Side-chain replacements in a nanobody against a Mogibacterium stress protein

A tyrosine flanked by a lysine and a glutamate is the only aromatic residue in a largely charged patch of our target, an Asp23/Gls24 family envelope stress response protein from Mogibacterium. All structures and binding changes below come from a model that predicts and scores interfaces, not from laboratory measurement.

Target sequence: MQVLNKSHYGAINITKQVMNKLVLDELLKYEDIVFPCSQTGKPLKKGFFSGINELLSSIEIHEAANGTYIVFYIIVKFGESINEISNAIFDSIERDFEMFSLVKPVEIKACIKGVQAEHLTRRDVEVIRTNE

Starting nanobody: EVQLVESGGGLVQPGGSLRLSCAASGRTFKFQSMSWVRQAPGKGLEWVATIDHDGSSTDYVDSVKGRFTISRDNAKKSLYLQMNSLRAEDTAVYYCASISVYLGKIKFRGQGTLVTVSS

Predicted structure:
């Protein structure tokens, strides 16, 4: 990893920002059926002044000694397969990481906090992909 | 990656009909709202029609309402545009596309198919 002017903490922060944006962009490709939310399941909205940056709180990235762990929090439209949607997003994230020469994540976790029909119904479902 | 390939364009007289097809590759087609957009010679892109991911909702630009019908078949990964009562102003390259409201841009687009409506 190239660090700017010997700033180790600055280089780490820039890399996490890139990973967050890549993950968010992939979530938003499914905007008709996947809705970013907080860790507690509160729907997030695009900010008037901040644009899509308000949605970044739906994504957590943790870098450990053995690699990168990604968690994202979403609400899914009723009638859609949680497994199919999650795995499609996982495939896309892994493809983006490879394209940007980033190491494949050790784990990607989708936390489904709700299902949106006429009303939002709370859920606590996780779909996990691991790469060892 | 989603790849989109349009077909069915050609030369047709005013009042005629054409059916455009769009073949998608990749397993994410069924999760995408799909649109037809067109570009007349020397002009910018114009939105024509949109169908949501499961086909339950459609919308059209006013100039084609009642003449064009958008449809999809998710099992065949295909999008269609039935164009009836064609007019000279419908002459354009037609593109199969998916558009993001959040990102304000086209997510995926094909290479286009030319429709020419001329006597």
């Amino acid at each position: 990893m190239q660090v700017l002017n010997k700033s180790h903490y600055g280089a780490i922060n820039i890399t996490k920002q890139v990973m967050n944006k890549l993950v968010l962009d992939e979530l938003l490709k499914y905007e008709d059926i996947v809705f970013p939310c907080s860790q507690t399941g509160k729907p997030l909205k695009k900010g008037f002044f901040s644009g899509i940056n308000e949605l970044l709180s739906s994504i957590e990235i943790h870098e450990a000694a053995n690699g990168t762990y990604i968690v994202f929090y979403i609400i899914v439209k009723f009638g859609e397969s949680i497994n199919e949607i999650s795995n499609a997003i996982f495939d896309s994230i892994e493809r983006d990481f490879e394209m940007f020469s980033l190491v494949k994540p050790v784990e990607i976790k989708a936390c489904i906090k709700g299902v949106q029909a006429e009303h939002l119904t709370r859920r606590d479902v996780e779909v996990i992909r691991t790469n060892e | 990656e989603v790849q989109l390939v349009e077909s069915g364009g050609g030369l047709v007289q005013p009042g005629g009909s054409l059916r455009l097809s769009c073949a998608a590759s990749g397993r994410t087609f069924k999760f995408q709202s799909m649109s037809w957009v067109r570009q007349a010679p020397g002009k910018g892109l114009e939105w024509v029609a949109t169908i949501d991911h499961d086909g339950s909702s459609t919308d059209y630009v006013d100039s084609v309402k009642g003449r064009f019908t958008i449809s999809r078949d998710n099992a065949k990964k295909s999008l269609y545009l039935q164009m009836n009562s064609l007019r000279a102003e419908d002459t354009a390259v037609y593109y199969c596309a998916s558009i993001s409201v959040y990102l304000g841009k086209i997510k995926f687009r094909g290479q286009g198919t030319l429709v020419t409506v001329s006597s």

Residues are numbered sequentially along each chain, not by an antibody scheme. Each variant is built on the baseline, the best design up to that point, and compared with it.

The first variant changes Ser100 to Asp and Leu103 to Ile in CDR3, the binder's third binding loop, and is inferior by the score. It adds a negative charge and moves a side-chain branch closer to the backbone. Neither design is placed reliably on the target, so contacts cannot assign the blame.

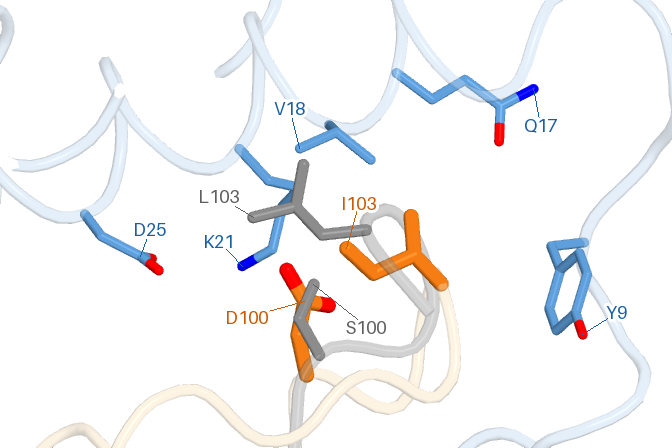
Ser100 to Asp and Leu103 to Ile near target Val18, Lys21 and Asp25, with the old binder overlaid on the new pose, old side chains gray, new ones orange and target residues blue. In every panel, a dashed line is a polar contact in that particular model; a bond that most other predictions lack is treated as absent in the text.

With Ser33 to Asp in CDR1 and Ser100 to Leu in CDR3, the modelled interface deteriorates. Two small hydroxyl-bearing residues give way to an acid and a hydrocarbon, but the docking is too uncertain to show what either does.

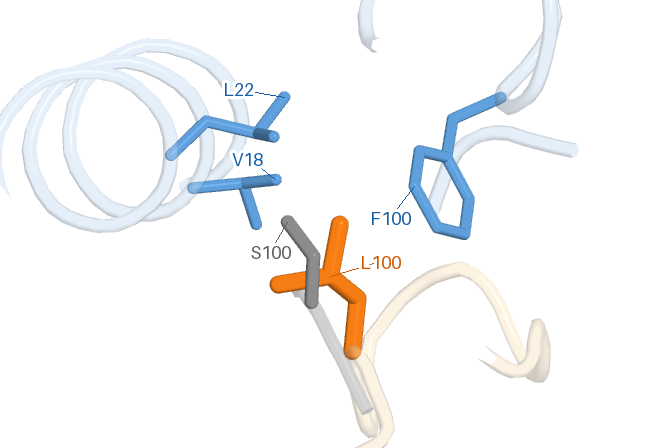
Ser100 to Leu near target Val18, Leu22 and Phe100, with the old binder overlaid on the new pose.

Changing Phe31 to Leu in CDR1 is expected to give a weaker binder. The position stays hydrophobic while losing its ring, and without a dependable pose the cause remains unknown.

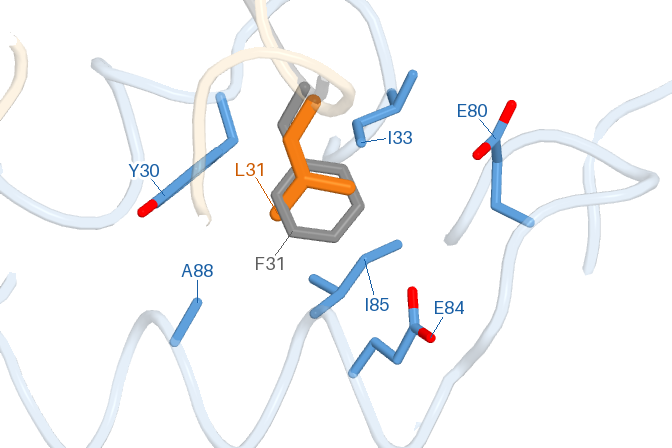
Phe31 to Leu among target Tyr30, Ile33, Glu84 and Ile85.

Tyr102 to Ile in CDR3 leaves the score about level. Trading a ring and hydroxyl for a branched hydrocarbon does not by itself settle where the nanobody sits.

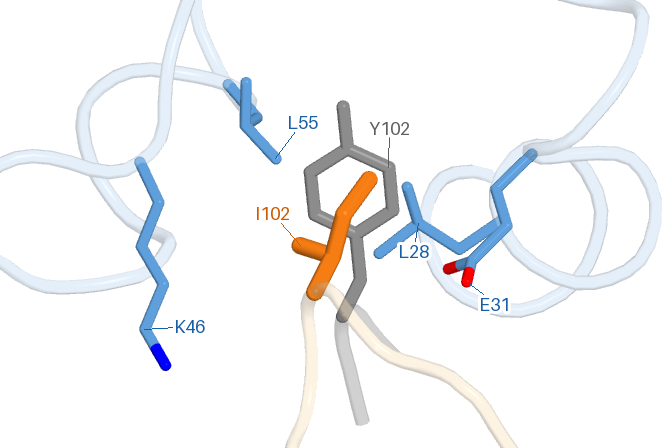
Tyr102 to Ile beside target Leu28, Glu31 and Lys46.

Lys105 to Glu, a charge reversal in CDR3, is inferior by the score. Again there are no trustworthy contacts to explain it.

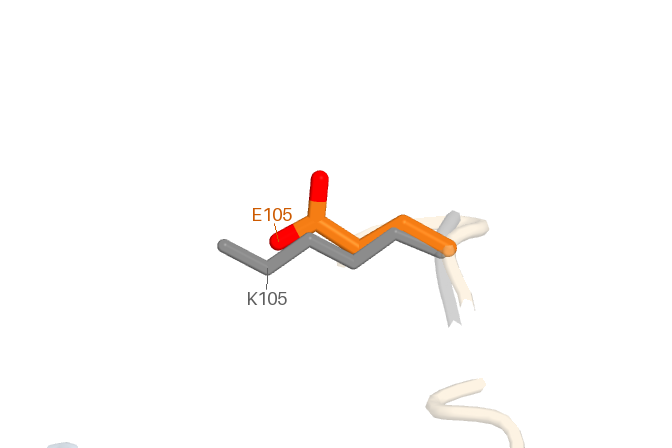
Lys105 to Glu, with the old binder overlaid on the new pose and no target residue near enough to draw.

Gln32 to Trp in CDR1 makes little difference to the score. The placement is as uncertain with the bulky indole as with the amide, and the starting design remains the baseline.

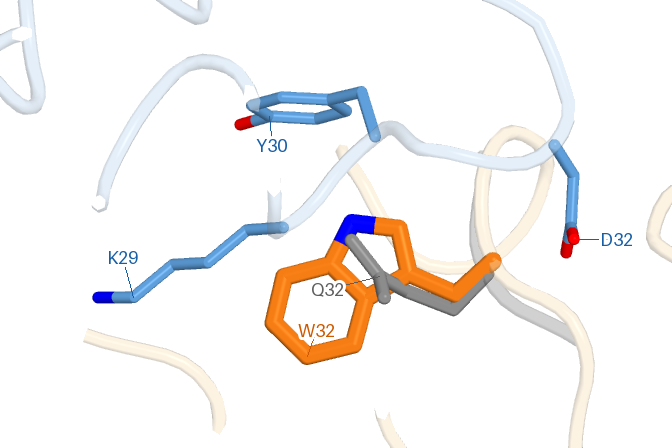
Gln32 to Trp near target Lys29, Tyr30 and Asp32.

When Val101 to Lys is combined with Tyr102 to Ile in CDR3, the modelled interface improves, and both replacements are carried forward. The nanobody now has a credible pose. Its Lys101 makes a backbone hydrogen bond to target Glu31, while its Ile102 rests against target Leu28 and Glu31 and makes a backbone hydrogen bond to Lys46. Since Ile102 alone changes little, Lys101 appears to make the difference, at least alongside isoleucine. A backbone bond needs no particular side chain, so the lysine may act through the shape of the loop.

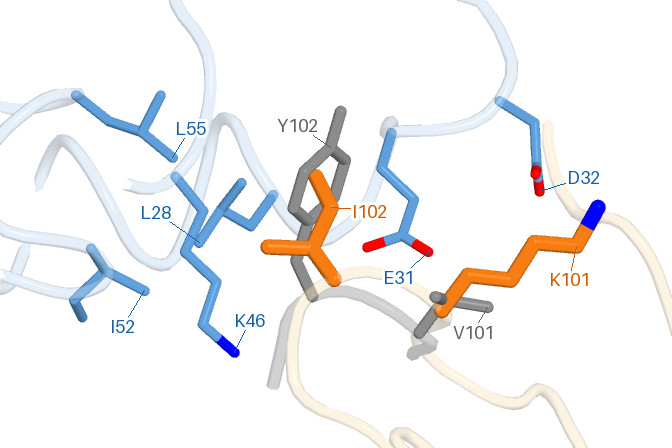
Val101 to Lys and Tyr102 to Ile with target Leu28, Glu31, Asp32 and Lys46.

Arg27 to Thr in CDR1 scores much like the baseline and is not kept. Neither residue holds a lasting contact with the target, which probably explains why the charge is dispensable.

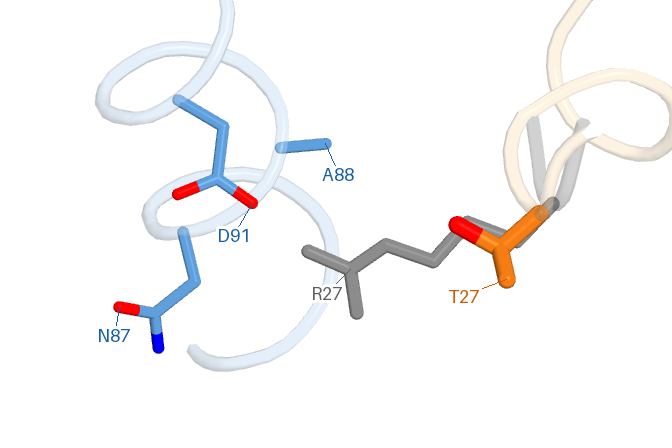
Arg27 to Thr with target Asn87, Ala88 and Asp91.

The variant carrying His53 to Asn in CDR2 is superior by the score and becomes the baseline. The histidine lies against target Ile33 and Lys77 and hydrogen bonds to Glu80. The smaller asparagine gives up that packing but hydrogen bonds to both Lys77 and Glu80, as suits an amide that can accept and donate. Binder Asp54 also gains a salt bridge to target Lys77, while binder Phe108 loses contact with target Lys29. The added polar links plausibly outweigh the lost packing in this setting.

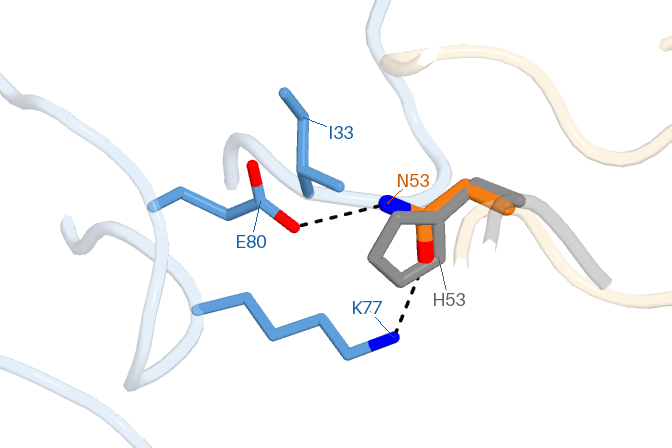
His53 to Asn beside target Ile33, Lys77 and Glu80.

With Ser33 to Tyr in CDR1 and Ile102 to Asn in CDR3, the modelled interface deteriorates sharply. In the baseline, binder Ser33 hydrogen bonds to target Asp32, and binder Ile102 covers target Leu28 and Glu31. The variant has no reliable placement at all. Tyrosine may crowd the first spot and asparagine may be too polar for the second, but their effects cannot be separated.

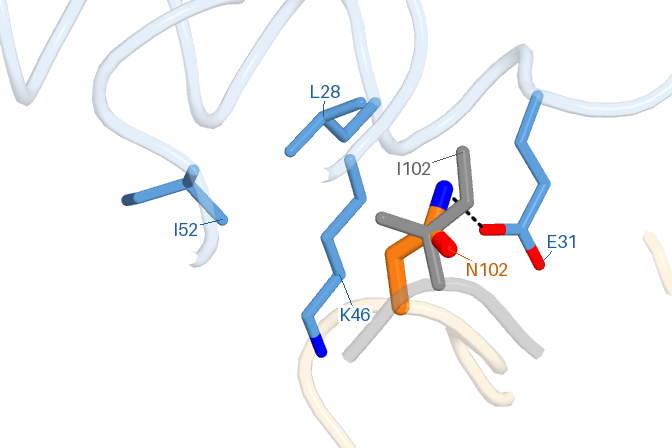
Ile102 to Asn near target Leu28, Glu31 and Lys46.

Changing Lys107 to Asn in CDR3 is expected to give a much stronger binder, and the replacement is kept. The lysine looks well employed, with a salt bridge to target Asp32 and a hydrogen bond to the backbone of target Lys29, whereas asparagine simply leans on Lys29. Other binder residues shift too. Gln32 exchanges its bond to the Lys29 backbone for packing against target Tyr30, Leu103 moves from target Ile52 to Asp25, Lys105 gains a salt bridge to Asp25, and Ser33 loses its backbone bond to Asp32. A short, neutral side chain may let the loops settle better as a whole.

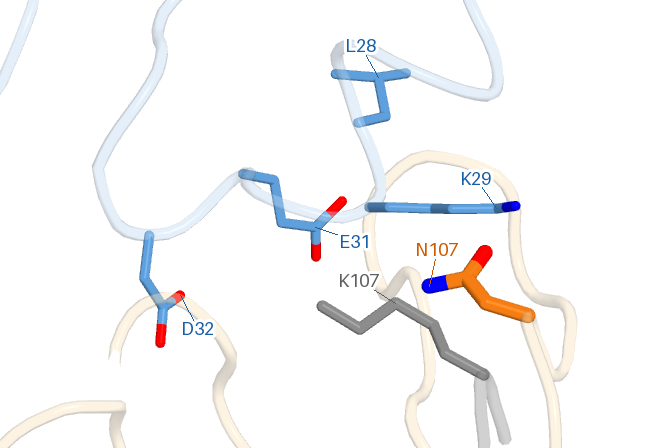
Lys107 to Asn with target Leu28, Lys29, Glu31 and Asp32.

After Gln32 to Ser in CDR1, the score is essentially unchanged, so glutamine stays. Serine only grazes target Lys29 and Tyr30, which suggests that the glutamine's fuller contact with Tyr30 contributes little.

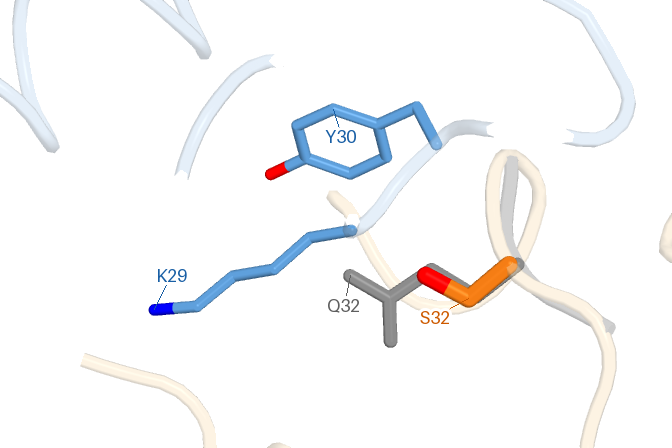
Gln32 to Ser beside target Lys29 and Tyr30.

Ile102 to Gln in CDR3 is inferior by the score. Glutamine preserves the backbone hydrogen bonds to target Glu31 and Lys46 and still meets Leu28, but it no longer packs against Glu31 and Lys46. Charged residues have hydrocarbon stems, and a branched nonpolar side chain probably fits against them better than an amide does.

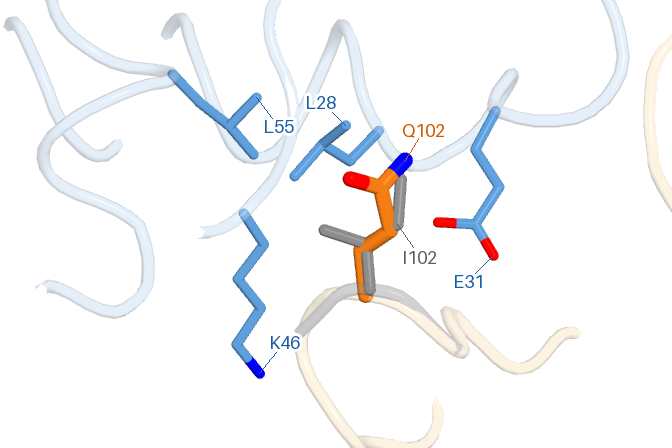
Ile102 to Gln among target Leu28, Glu31 and Lys46.

Pairing Ile102 to Tyr with Asn107 to Glu, both in CDR3, is expected to give a far weaker binder. The baseline's contacts with target Leu28, Lys29, Glu31 and Lys46 give way to an uncertain pose. The larger ring, the new negative charge or both could be responsible.

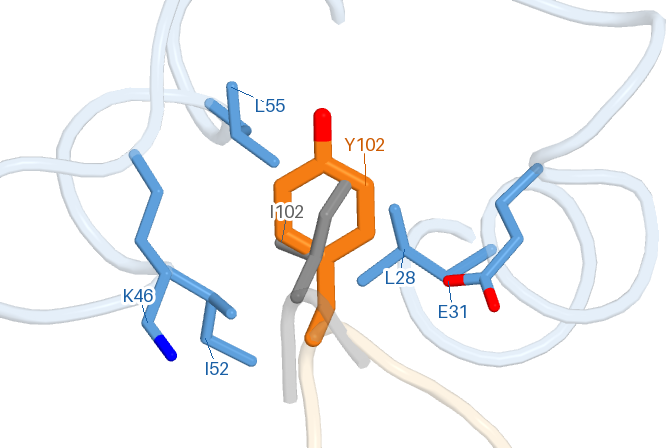
Ile102 to Tyr near target Leu28, Glu31, Lys46 and Ile52.

With Phe31 to Leu in CDR1 and Asn53 to His in CDR2, the modelled interface improves, and both replacements enter the baseline. Leucine touches the same target residues as phenylalanine: Tyr30, Ile33, Glu84 and Ile85. Histidine keeps the hydrogen bond to target Glu80 and loses the one to Lys77, but adds packing against Asp32, Ile33 and Lys77 and a backbone bond to Asp32. Binder Ser33 loses its remaining hydrogen bond to Asp32. Neither replacement can be credited alone. Both Leu31 and His53 are the less favored choice in earlier comparisons, so a residue's value seems to depend on the rest of the design.

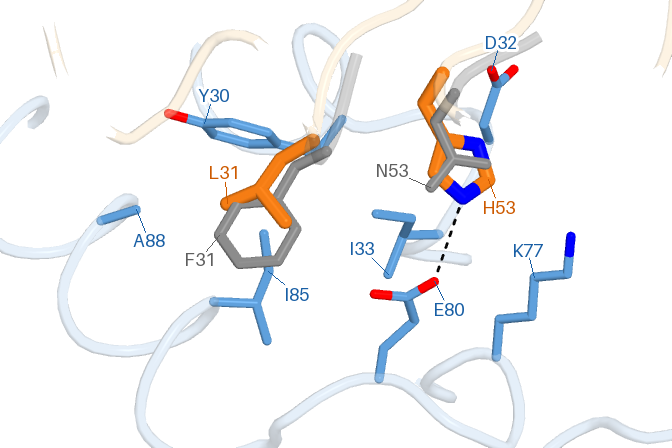
Phe31 to Leu and Asn53 to His with target Tyr30, Asp32, Ile33, Lys77, Glu80 and Ile85.

Asn107 to Asp in CDR3 is far inferior by the score. In place of asparagine's packing against target Lys29, the similarly sized aspartate forms salt bridges with target Lys29 and Arg95. However, binder Arg109 now lies close to Arg95, and repulsion between them may be part of the cost. As with lysine at this position, making a salt bridge does not guarantee a better modelled interface.

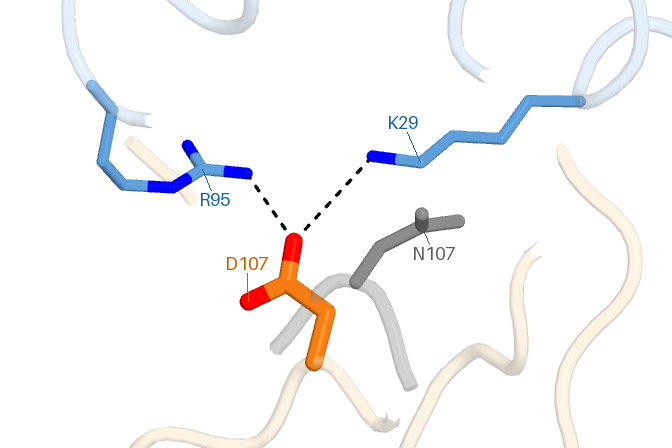
Asn107 to Asp near target Lys29 and Arg95, with the old binder overlaid on the new pose.

The best design overall carries Phe31 to Leu, Val101 to Lys, Tyr102 to Ile and Lys107 to Asn, with the original His53 restored. Its interface is confidently predicted, and it is expected to be a much stronger binder than the start.

Final nanobody: EVQLVESGGGLVQPGGSLRLSCAASGRTFKLQSMSWVRQAPGKGLEWVATIDHDGSSTDYVDSVKGRFTISRDNAKKSLYLQMNSLRAEDTAVYYCASISKILGKINFRGQGTLVTVSS

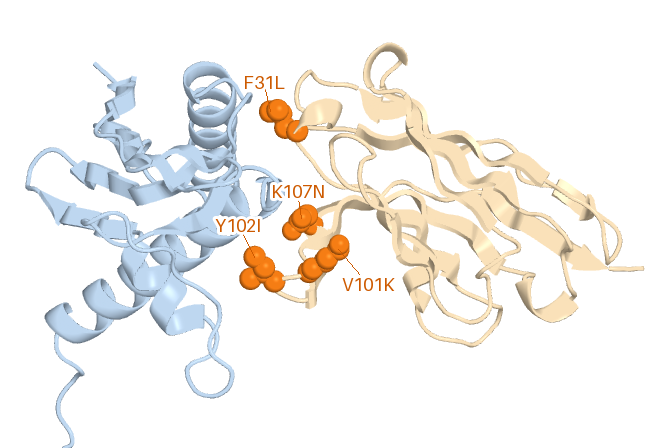
The whole final complex, with the target pale blue, the binder pale orange and side chains that differ from the start as orange spheres.

Against this target, the predictions favor a CDR3 that combines backbone hydrogen bonds with compact nonpolar packing. Binder Ser100 and Lys101 hydrogen bond to target Glu31, Ile102 and Leu103 cover target Leu28, and Lys105 pairs with target Asp25. Position 102 fares best with branched, nonpolar isoleucine, and position 107 with a short neutral amide against target Lys29.

Beyond CDR3, the favored design sets hydrophobic Leu31 against target Tyr30, Ile33 and Ile85, together with His53, which can both pack and hydrogen bond to target Glu80. Binder Glu1 and Lys30 add salt bridges to target Arg95 and Glu84 respectively, though no variant tests them. Binder positions 27 and 32 tolerate the replacements tried. The predictions disfavor a charge of either sign at 107, a polar amide at 102 and, less certainly, an acid at 105.